Antibody mutations against a bacterial DUF2283 domain-containing protein

Target, a DUF2283 domain-containing protein: MTPTVKYRSEDNAAYIRLSQQKIVDSAEVAPDVVFDYDAEGRIVGIELLDARRQLSPELLVEAA

Starting antibody Fv, numbered sequentially along each chain: VH: EVQLVQSGAEVKKPGESLKISCKGSGYDFNKYTIGWVRQMPGKGLEWMGIIGLLGNYIRYSPSFQGQVTISADKSITTAYLQWSSLKASDTAMYYCARLWYDDRFGAFDLWGQGTLVTVSS VL: DIVMTQTPLSSPVTLGQPASISCRSSQSLLHILGFTNLSWLQQRPGQPPRLLIYEVSNRFSGVPDRFSGSGAGTDFTLKISRVEAEDVGVYYCMQSYRSPYTFGGGTKVEIK

Computed backbone of the complex, before any changes:
């Protein structure tokens, strides 16, 4: 699948979705960066908190 | 028939090794995650870690990292919790539980009966 | 780590009367995709825990409708509309939103 980016400006948070698999575990791998994993340990998506600090304004406008 | 059956109670001395088991039956064991939960006498529940059985995916609670080993044998649909050297403070009830997940969430929907481990001189 | 705080510690209740248990998390349990991994467990005396409620408010199969869950974000509640003798036990909230998964300290429900 093609990766997608979703941005919620009210929460200043973004989600990069990398697969359609179910999320079975999540872990913060760095400050404000959370990986969601499937049952095989593969990354389903990436949660970016404080997204305006971490992503370009251009991407955030397109993802909103 | 859907159940998790754990190995029997253990009485051990400090310094001894121990491996307890959790066997799943009546469902497709390898499609699910198994978690281990400790309950010390008279206390609440503590999550120790999980093992995902489709891959070799293991995650420990930081409180238990390096204290126990979680493993599984998929061919006999069994998960394990193991100590190399028991301490008296390891005396507790240990539960295994199946993490059930839908498209958007997970919960521990199936629990084993528990294995009481007593470690004393 | 997400800290789960449960109140009260003990809830003695007259048979047939309601009980209410509060659970608060140290951070929001709301995933950006819109789900909230908060569940409630019941542990009757001498028994393993069993699932009552998943995703805040959904009753698990076989759970009587006198049990209900509600809440959002960081504040969650389990209610028993009319406590029965079989409801004696310890109730735990649990988050499976982020590792390490954590439980509330438990609330003992007993008949007075």
């Amino acid at each position: 699948m093609t990766p997608t980016v979703k941005y919620r400006s009210e929460d200043n948070a973004a989600y990069i979705r990398l697969s359609q698999q179910k999320i079975v575990d999540s872990a913060e791998v760095a400050p404000d960066v959370v990986f969601d994993y499937d049952a095989e340990g593969r990354i389903v998506g990436i949660e970016l908190l404080d997204a305006r600090r971490q992503l370009s304004p251009e991407l955030l406008v397109e993802a909103a | 028939e859907v159940q998790l059956v754990q190995s029997g109670a253990e009485v051990k001395k400090p310094g001894e090794s121990l491996k307890i088991s959790c066997k799943g039956s009546g469902y497709d064991f390898n499609k699910y995650t198994i978690g281990w939960v400790r309950q010390m006498p008279g206390k609440g529940l503590e999550w120790m870690g999980i093992i995902g059985l489709l891959g070799n995916y293991i995650r420990y609670s930081p409180s238990f990292q390096g204290q126990v080993t979680i493993s599984a044998d998929k061919s006999i649909t069994t998960a394990y919790l193991q100590w190399s050297s028991l301490k008296a403070s390891d005396t507790a009830m240990y539960y295994c539980a199946r993490l059930w997940y839908d498209d958007r969430f997970g919960a521990f929907d199936l629990w084993g009966q528990g294995t009481l481990v007593t470690v004393s001189s | 780590d997400i800290v789960m705080t449960q109140t009260p510690l003990s809830s003695p209740v007259t048979l047939g009367q309601p009980a209410s248990i509060s659970c608060r998390s140290s951070q929001s349990l709301l995933h950006i995709l819109g789900f909230t991994n908060l569940s409630w467990l019941q542990q009757r005396p001498g028994q393993p825990p069993r699932l009552l409620i998943y995703e805040v408010s959904n009753r698990f199969s076989g759970v009587p409708d006198r049990f209900s869950g509600s809440g959002a974000g960081t504040d969650f509640t389990l209610k028993i509309s009319r406590v029965e003798a079989e409801d004696v036990g310890v109730y735990y909230c649990m988050q499976s939103y982020r590792s390490p998964y954590t439980f509330g300290g438990g609330t003992k429900v007993e008949i007075k």

All structures and binding outcomes here are computed predictions, and none comes from an experiment.

1. What happens with heavy R59->G? Prediction: the mutation is harmless. In CDR-H2, arginine forms a salt bridge with target D25, while glycine makes no lasting contact. The antibody shifts, heavy T33 hydrogen-bonds to target D25, and heavy Y57 to the backbone of target S26, which may offset the loss. The starting design remains the reference, the design on which each step is built and against which it is judged.

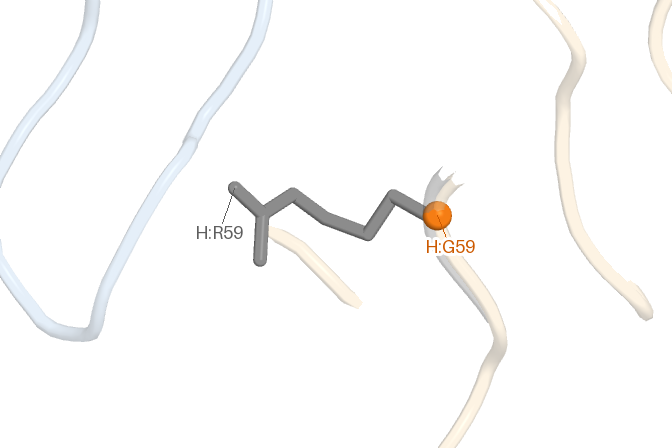
Heavy R59->G, with the old side chain gray and the new one orange; target residues, blue in close-ups, are too distant to appear here. Each close-up shows one of several predicted models, with close polar atoms joined by dashes; the text counts only contacts that most of the models share.

2. Does an aromatic ring, heavy L54->F, make a difference in CDR-H2? Prediction: binding is expected to stay about the same. Leucine and phenylalanine both rest against target loop residues A39 and E40, so either seems adequate there. Added contacts elsewhere, with target A27 and K6, bring no clear advantage, and leucine stays.

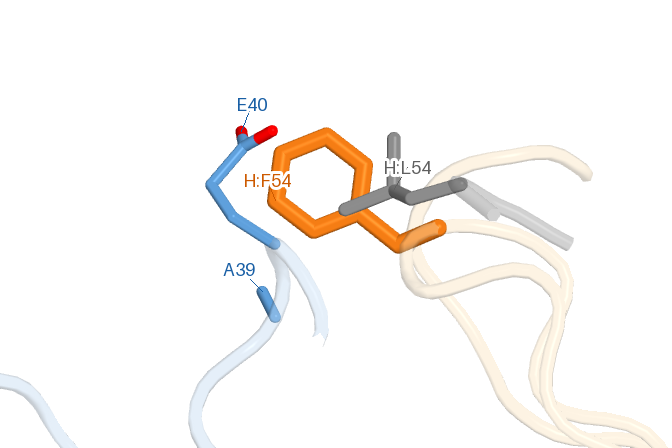
Heavy L54->F beside target A39 and E40.

3. How does heavy D103->I fare in CDR-H3? Prediction: it is expected to hurt. Aspartate only grazes target K22, yet with isoleucine the complex cannot be modelled reliably. The contacts do not explain this, though a hydrophobic side chain that branches near the backbone might disturb the loop. The mutation is dropped.

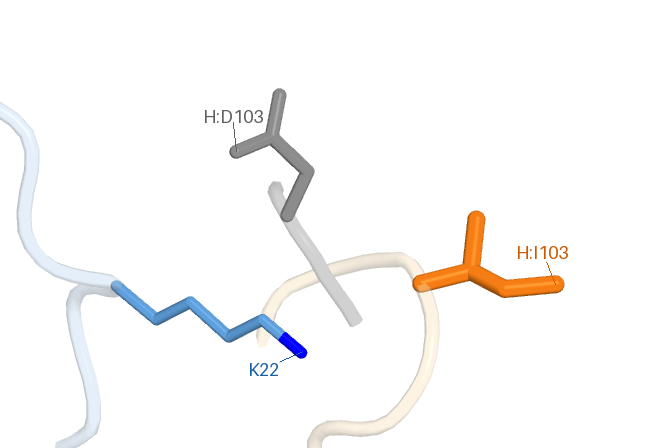
Heavy D103->I, overlaid on the reference pose, near target K22.

4. What follows from removing a methyl group in CDR-H1, heavy T33->S? Prediction: little changes in modelled binding. Threonine brushes target V24, whereas serine hydrogen-bonds to target D25 in a shifted pose. Heavy Y57 gains contacts with target S26 and A27, but heavy I50 leaves target D25 and heavy L54 leaves target E40. The exchanges appear to cancel, and the reference stands.

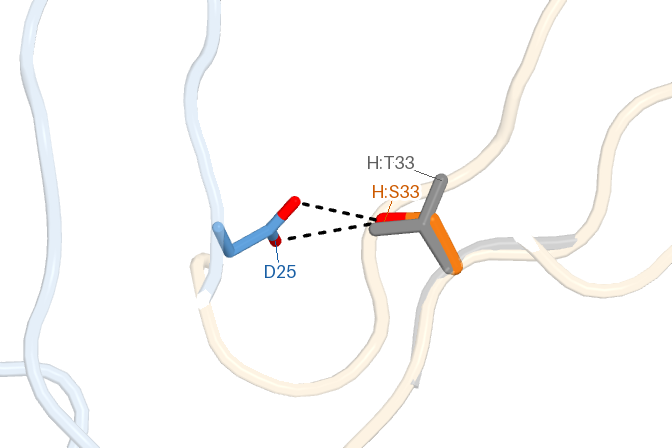
Heavy T33->S with target D25.

5. What about a neutral amide in CDR-H3, heavy D103->Q? Prediction: this one is harmless. A glancing contact with target K22 gives way to one with target I23, and the antibody shifts much as in step 1. The negative charge therefore seems dispensable, although removing it gains nothing, and aspartate is retained.

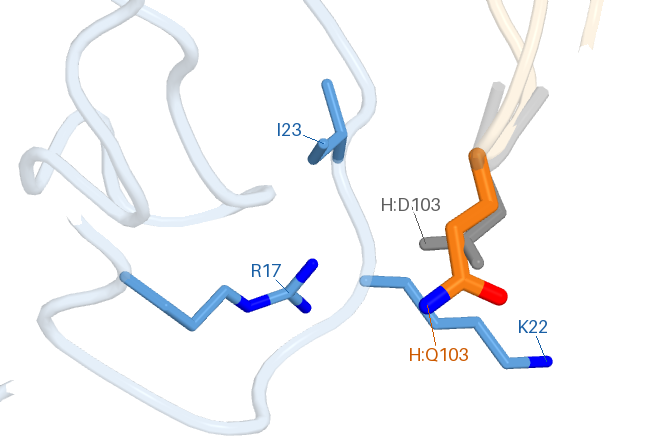
Heavy D103->Q with target R17, K22 and I23.

6. And if the acid is lengthened, heavy D103->E? Prediction: it is expected neither to help nor to hurt. Glutamate, like aspartate, only skims target K22. Its extra reach produces no salt bridge with that lysine, so opposite charges lying near each other do not guarantee a pairing. The reference is unchanged.

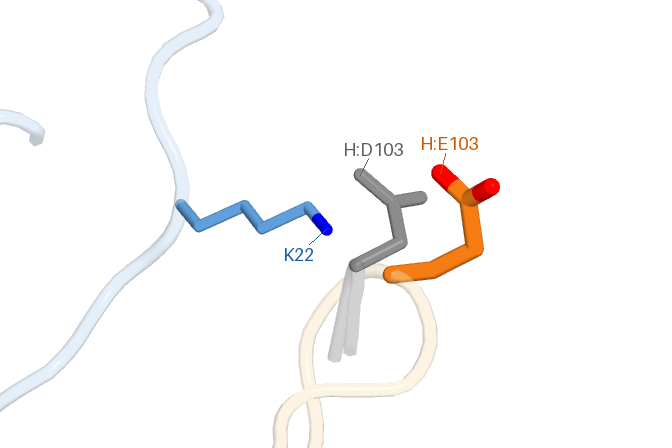
Heavy D103->E near target K22.

7. What does heavy L53->Y do in CDR-H2? Prediction: modelled binding holds level. Tyrosine settles against target A39, which leucine scarcely reaches. An alanine offers a large ring little surface to bury, which may be why the closer contact counts for so little. Tyrosine is not carried forward.

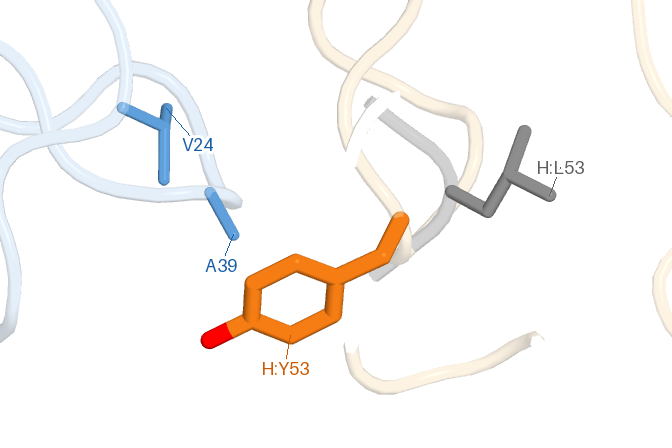
Heavy L53->Y with target V24 and A39.

8. How does a positive charge, heavy I50->R, affect CDR-H2? Prediction: the swap is harmless, with no clear gain. Isoleucine lies against target D25, and arginine turns that contact into a salt bridge. However, light Y101 loses its hydrogen bond to the same aspartate, suggesting that one partner simply displaces another. The reference keeps isoleucine.

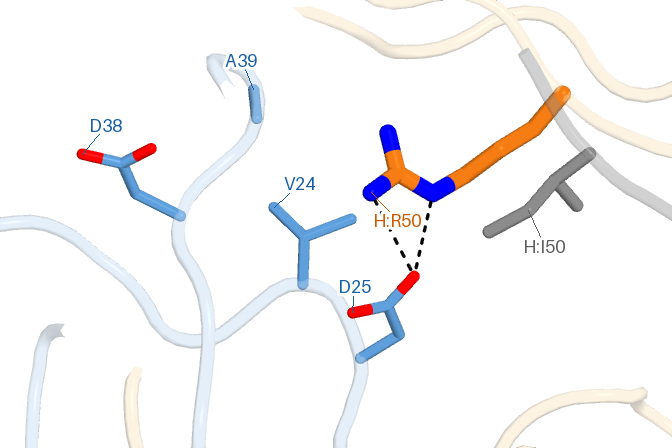
Heavy I50->R with target V24, D25, D38 and A39.

9. Turning to CDR-L1, what comes of light L33->Y? Prediction: the mutation is predicted to impair binding. Leucine sits against the ring of target Y15, on a strand, while the tyrosine variant has no dependable modelled pose. The larger, more polar side chain may fit poorly here, but there are no reliable new contacts to confirm that. Leucine stays.

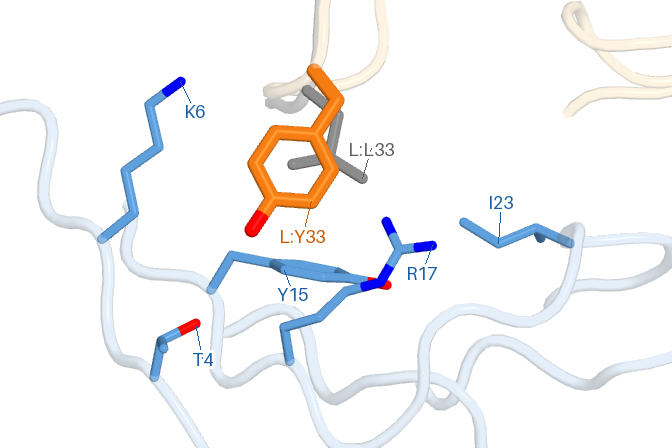
Light L33->Y with target T4, K6, Y15, R17 and I23.

10. What if CDR-H3 gives up a side chain through heavy L99->G? Prediction: no real change is expected. Leucine's faint contact with target V24 disappears, as does the hydrogen bond from light Y101 to that residue's backbone. New contacts from heavy D102 to target K22 and from light I32 to target R8 may compensate. The mutation is set aside.

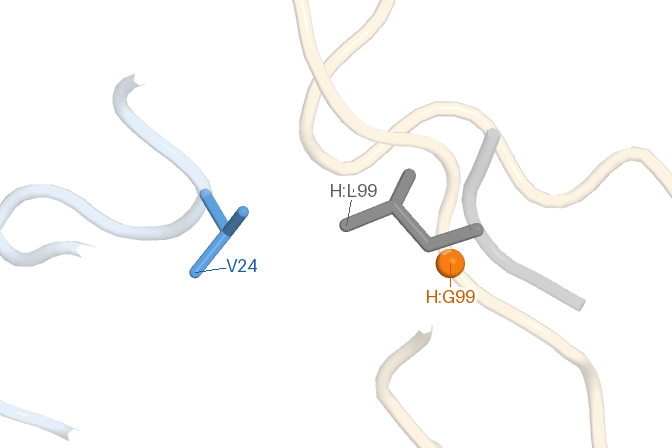
Heavy L99->G near target V24.

11. What is the effect of removing a hydroxyl in CDR-L3, light Y97->F? Prediction: it is expected to help. Tyrosine hydrogen-bonds to target E47, while phenylalanine gives up that bond and only brushes target S26. Its neighbor, light R98, gains a hydrogen bond to target S26 and keeps its salt bridge with target E47. The hydroxyl may be unnecessary, and its removal may let the arginine settle better. This variant becomes the reference.

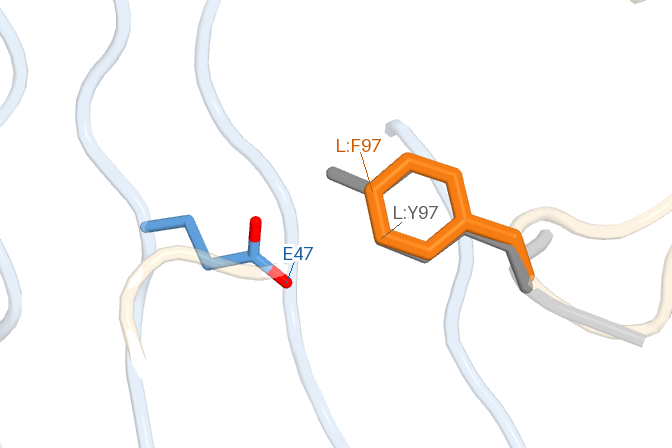
Light Y97->F with target E47.

12. And adding a hydroxyl in CDR-H3, heavy F105->Y? Prediction: binding is expected to be much as before. Phenylalanine lies across target I23, V24 and D25, whereas tyrosine keeps only the contact with I23. The broader packing apparently contributes little, and the reference does not change.

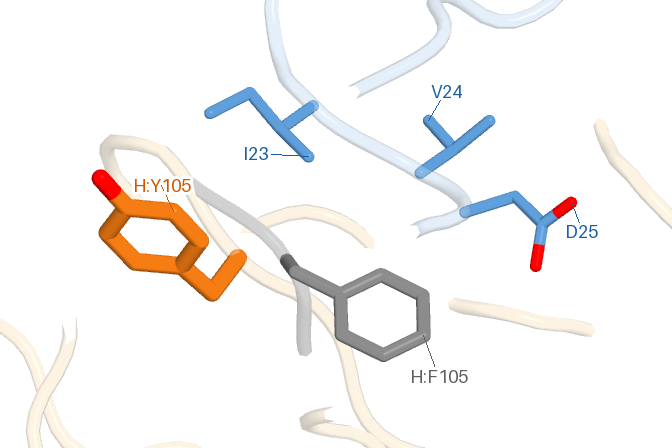
Heavy F105->Y with target I23, V24 and D25.

13. How does CDR-L3 respond to light R98->I? Prediction: the mutation is harmful. Arginine lies against target V34, hydrogen-bonds to target S26 and pairs with the charge of target E47. Isoleucine keeps the V34 contact and adds target A27, but its side chain can make neither polar interaction. Hydrophobic packing seems a poor substitute for the salt bridge, and arginine is kept.

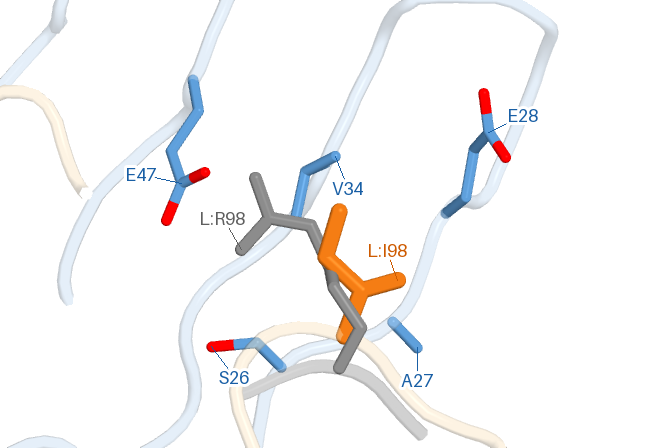
Light R98->I with target S26, A27, E28, V34 and E47.

14. In the same loop, what about light Y101->R? Prediction: this is predicted to improve binding. Tyrosine rests on target D25 and hydrogen-bonds to it. Arginine forms a salt bridge there and also bonds to the backbone of target V24. Satisfying both the acid and the strand backbone probably outweighs the packing lost between heavy Y101 and target V24, and between light F35 and target I23. The reference now carries light Y97->F/Y101->R.

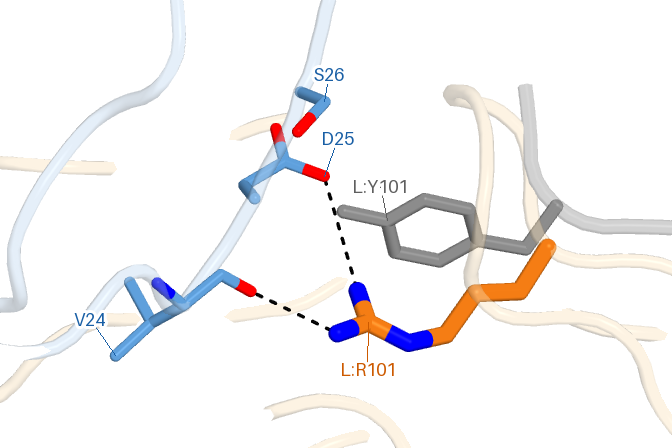
Light Y101->R with target V24, D25 and S26.

15. What does proline do in CDR-H2, as heavy L53->P? Prediction: the mutation is helpful. Proline, like leucine, hardly meets target A39, so the differences lie elsewhere. Heavy T33 now nestles against target V24 and A39, and heavy N56 hydrogen-bonds to target E40, while heavy I50, L54 and F105 lose some packing. Proline restricts the backbone and may favor a loop shape that places its neighbors better. It joins the reference.

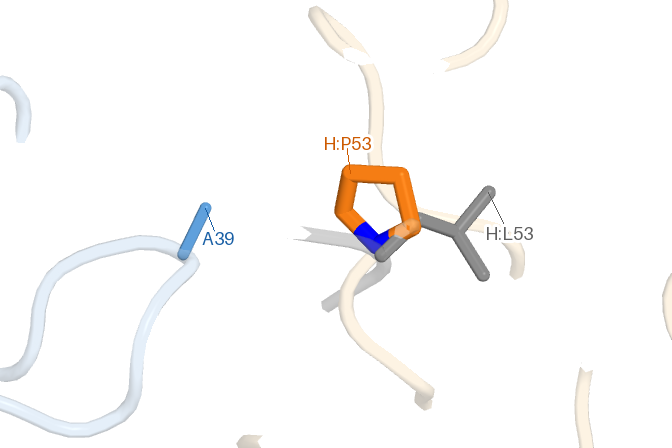
Heavy L53->P near target A39.

16. Back in CDR-H3, how does heavy D103->Y fare? Prediction: it is expected to be harmless. In the current reference, aspartate has a backbone hydrogen bond with target K22, which tyrosine merely grazes. That bond seems to matter little, and tolerance of a large ring argues against size alone as the trouble in step 3. Aspartate remains.

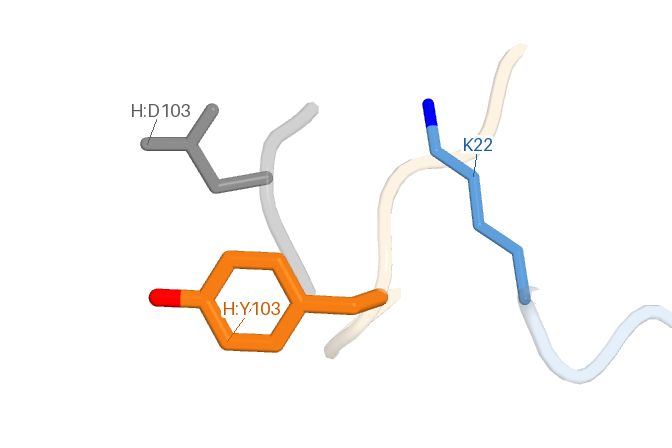
Heavy D103->Y near target K22.

17. What happens with a small polar residue in CDR-L3, light R98->T? Prediction: binding is predicted to be severely impaired. Threonine hydrogen-bonds to the backbone of target S26 but loses both the salt bridge with target E47 and the packing against target V34. Isoleucine preserves that packing, which may explain its milder penalty, although the two steps have different references. Arginine stays.

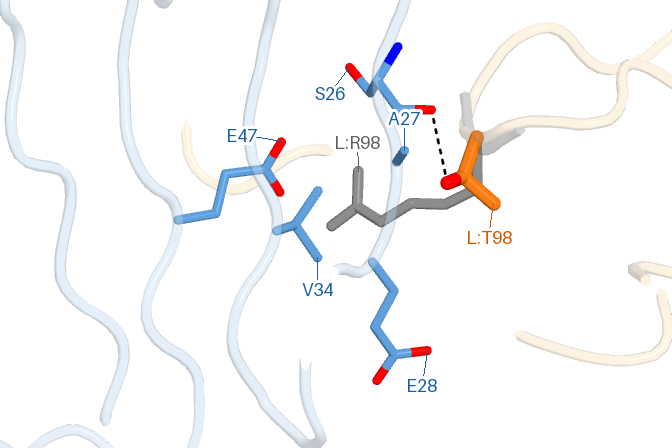
Light R98->T with target S26, A27, E28, V34 and E47.

The best design of the series combines heavy L53->P with light Y97->F/Y101->R. It has a confidently modelled interface and is predicted to bind far better than the starting design.

Its sequence: VH: EVQLVQSGAEVKKPGESLKISCKGSGYDFNKYTIGWVRQMPGKGLEWMGIIGPLGNYIRYSPSFQGQVTISADKSITTAYLQWSSLKASDTAMYYCARLWYDDRFGAFDLWGQGTLVTVSS VL: DIVMTQTPLSSPVTLGQPASISCRSSQSLLHILGFTNLSWLQQRPGQPPRLLIYEVSNRFSGVPDRFSGSGAGTDFTLKISRVEAEDVGVYYCMQSFRSPRTFGGGTKVEIK

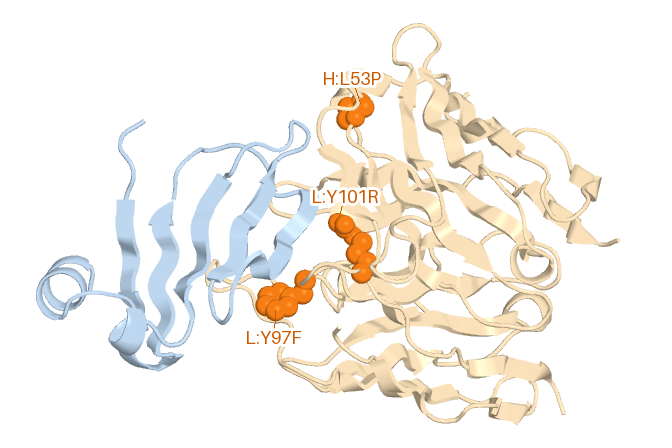
The final complex, with the target pale blue, the antibody pale orange and the side chains that differ from the start as orange spheres.

What, then, does this target want from a binder? The predictions favor arginines at light 98 and 101, where they pair with the acidic strand residues E47 and D25 of the target and also reach target V34 and the backbone of target V24. Placement matters, since adding a salt bridge to target D25 from heavy 50, or removing one from heavy 59, changes little. They also favor phenylalanine at light 97 and proline at heavy 53, apparently for their effects on nearby residues.

Around these positions, the modelled interface uses light H31, I32 and L33 to cover target Y15, light S99 to pair backbones with target S26, and heavy Y57 to span target D25, Y37 and G41. Of these, only light L33 is varied, and leucine is preferred to tyrosine. Aromatic rings at heavy 53, 54 or 103 offer no predicted gain. The predictions favor avoiding isoleucine at heavy 103, tyrosine at light 33 and, above all, a short uncharged side chain in place of light R98.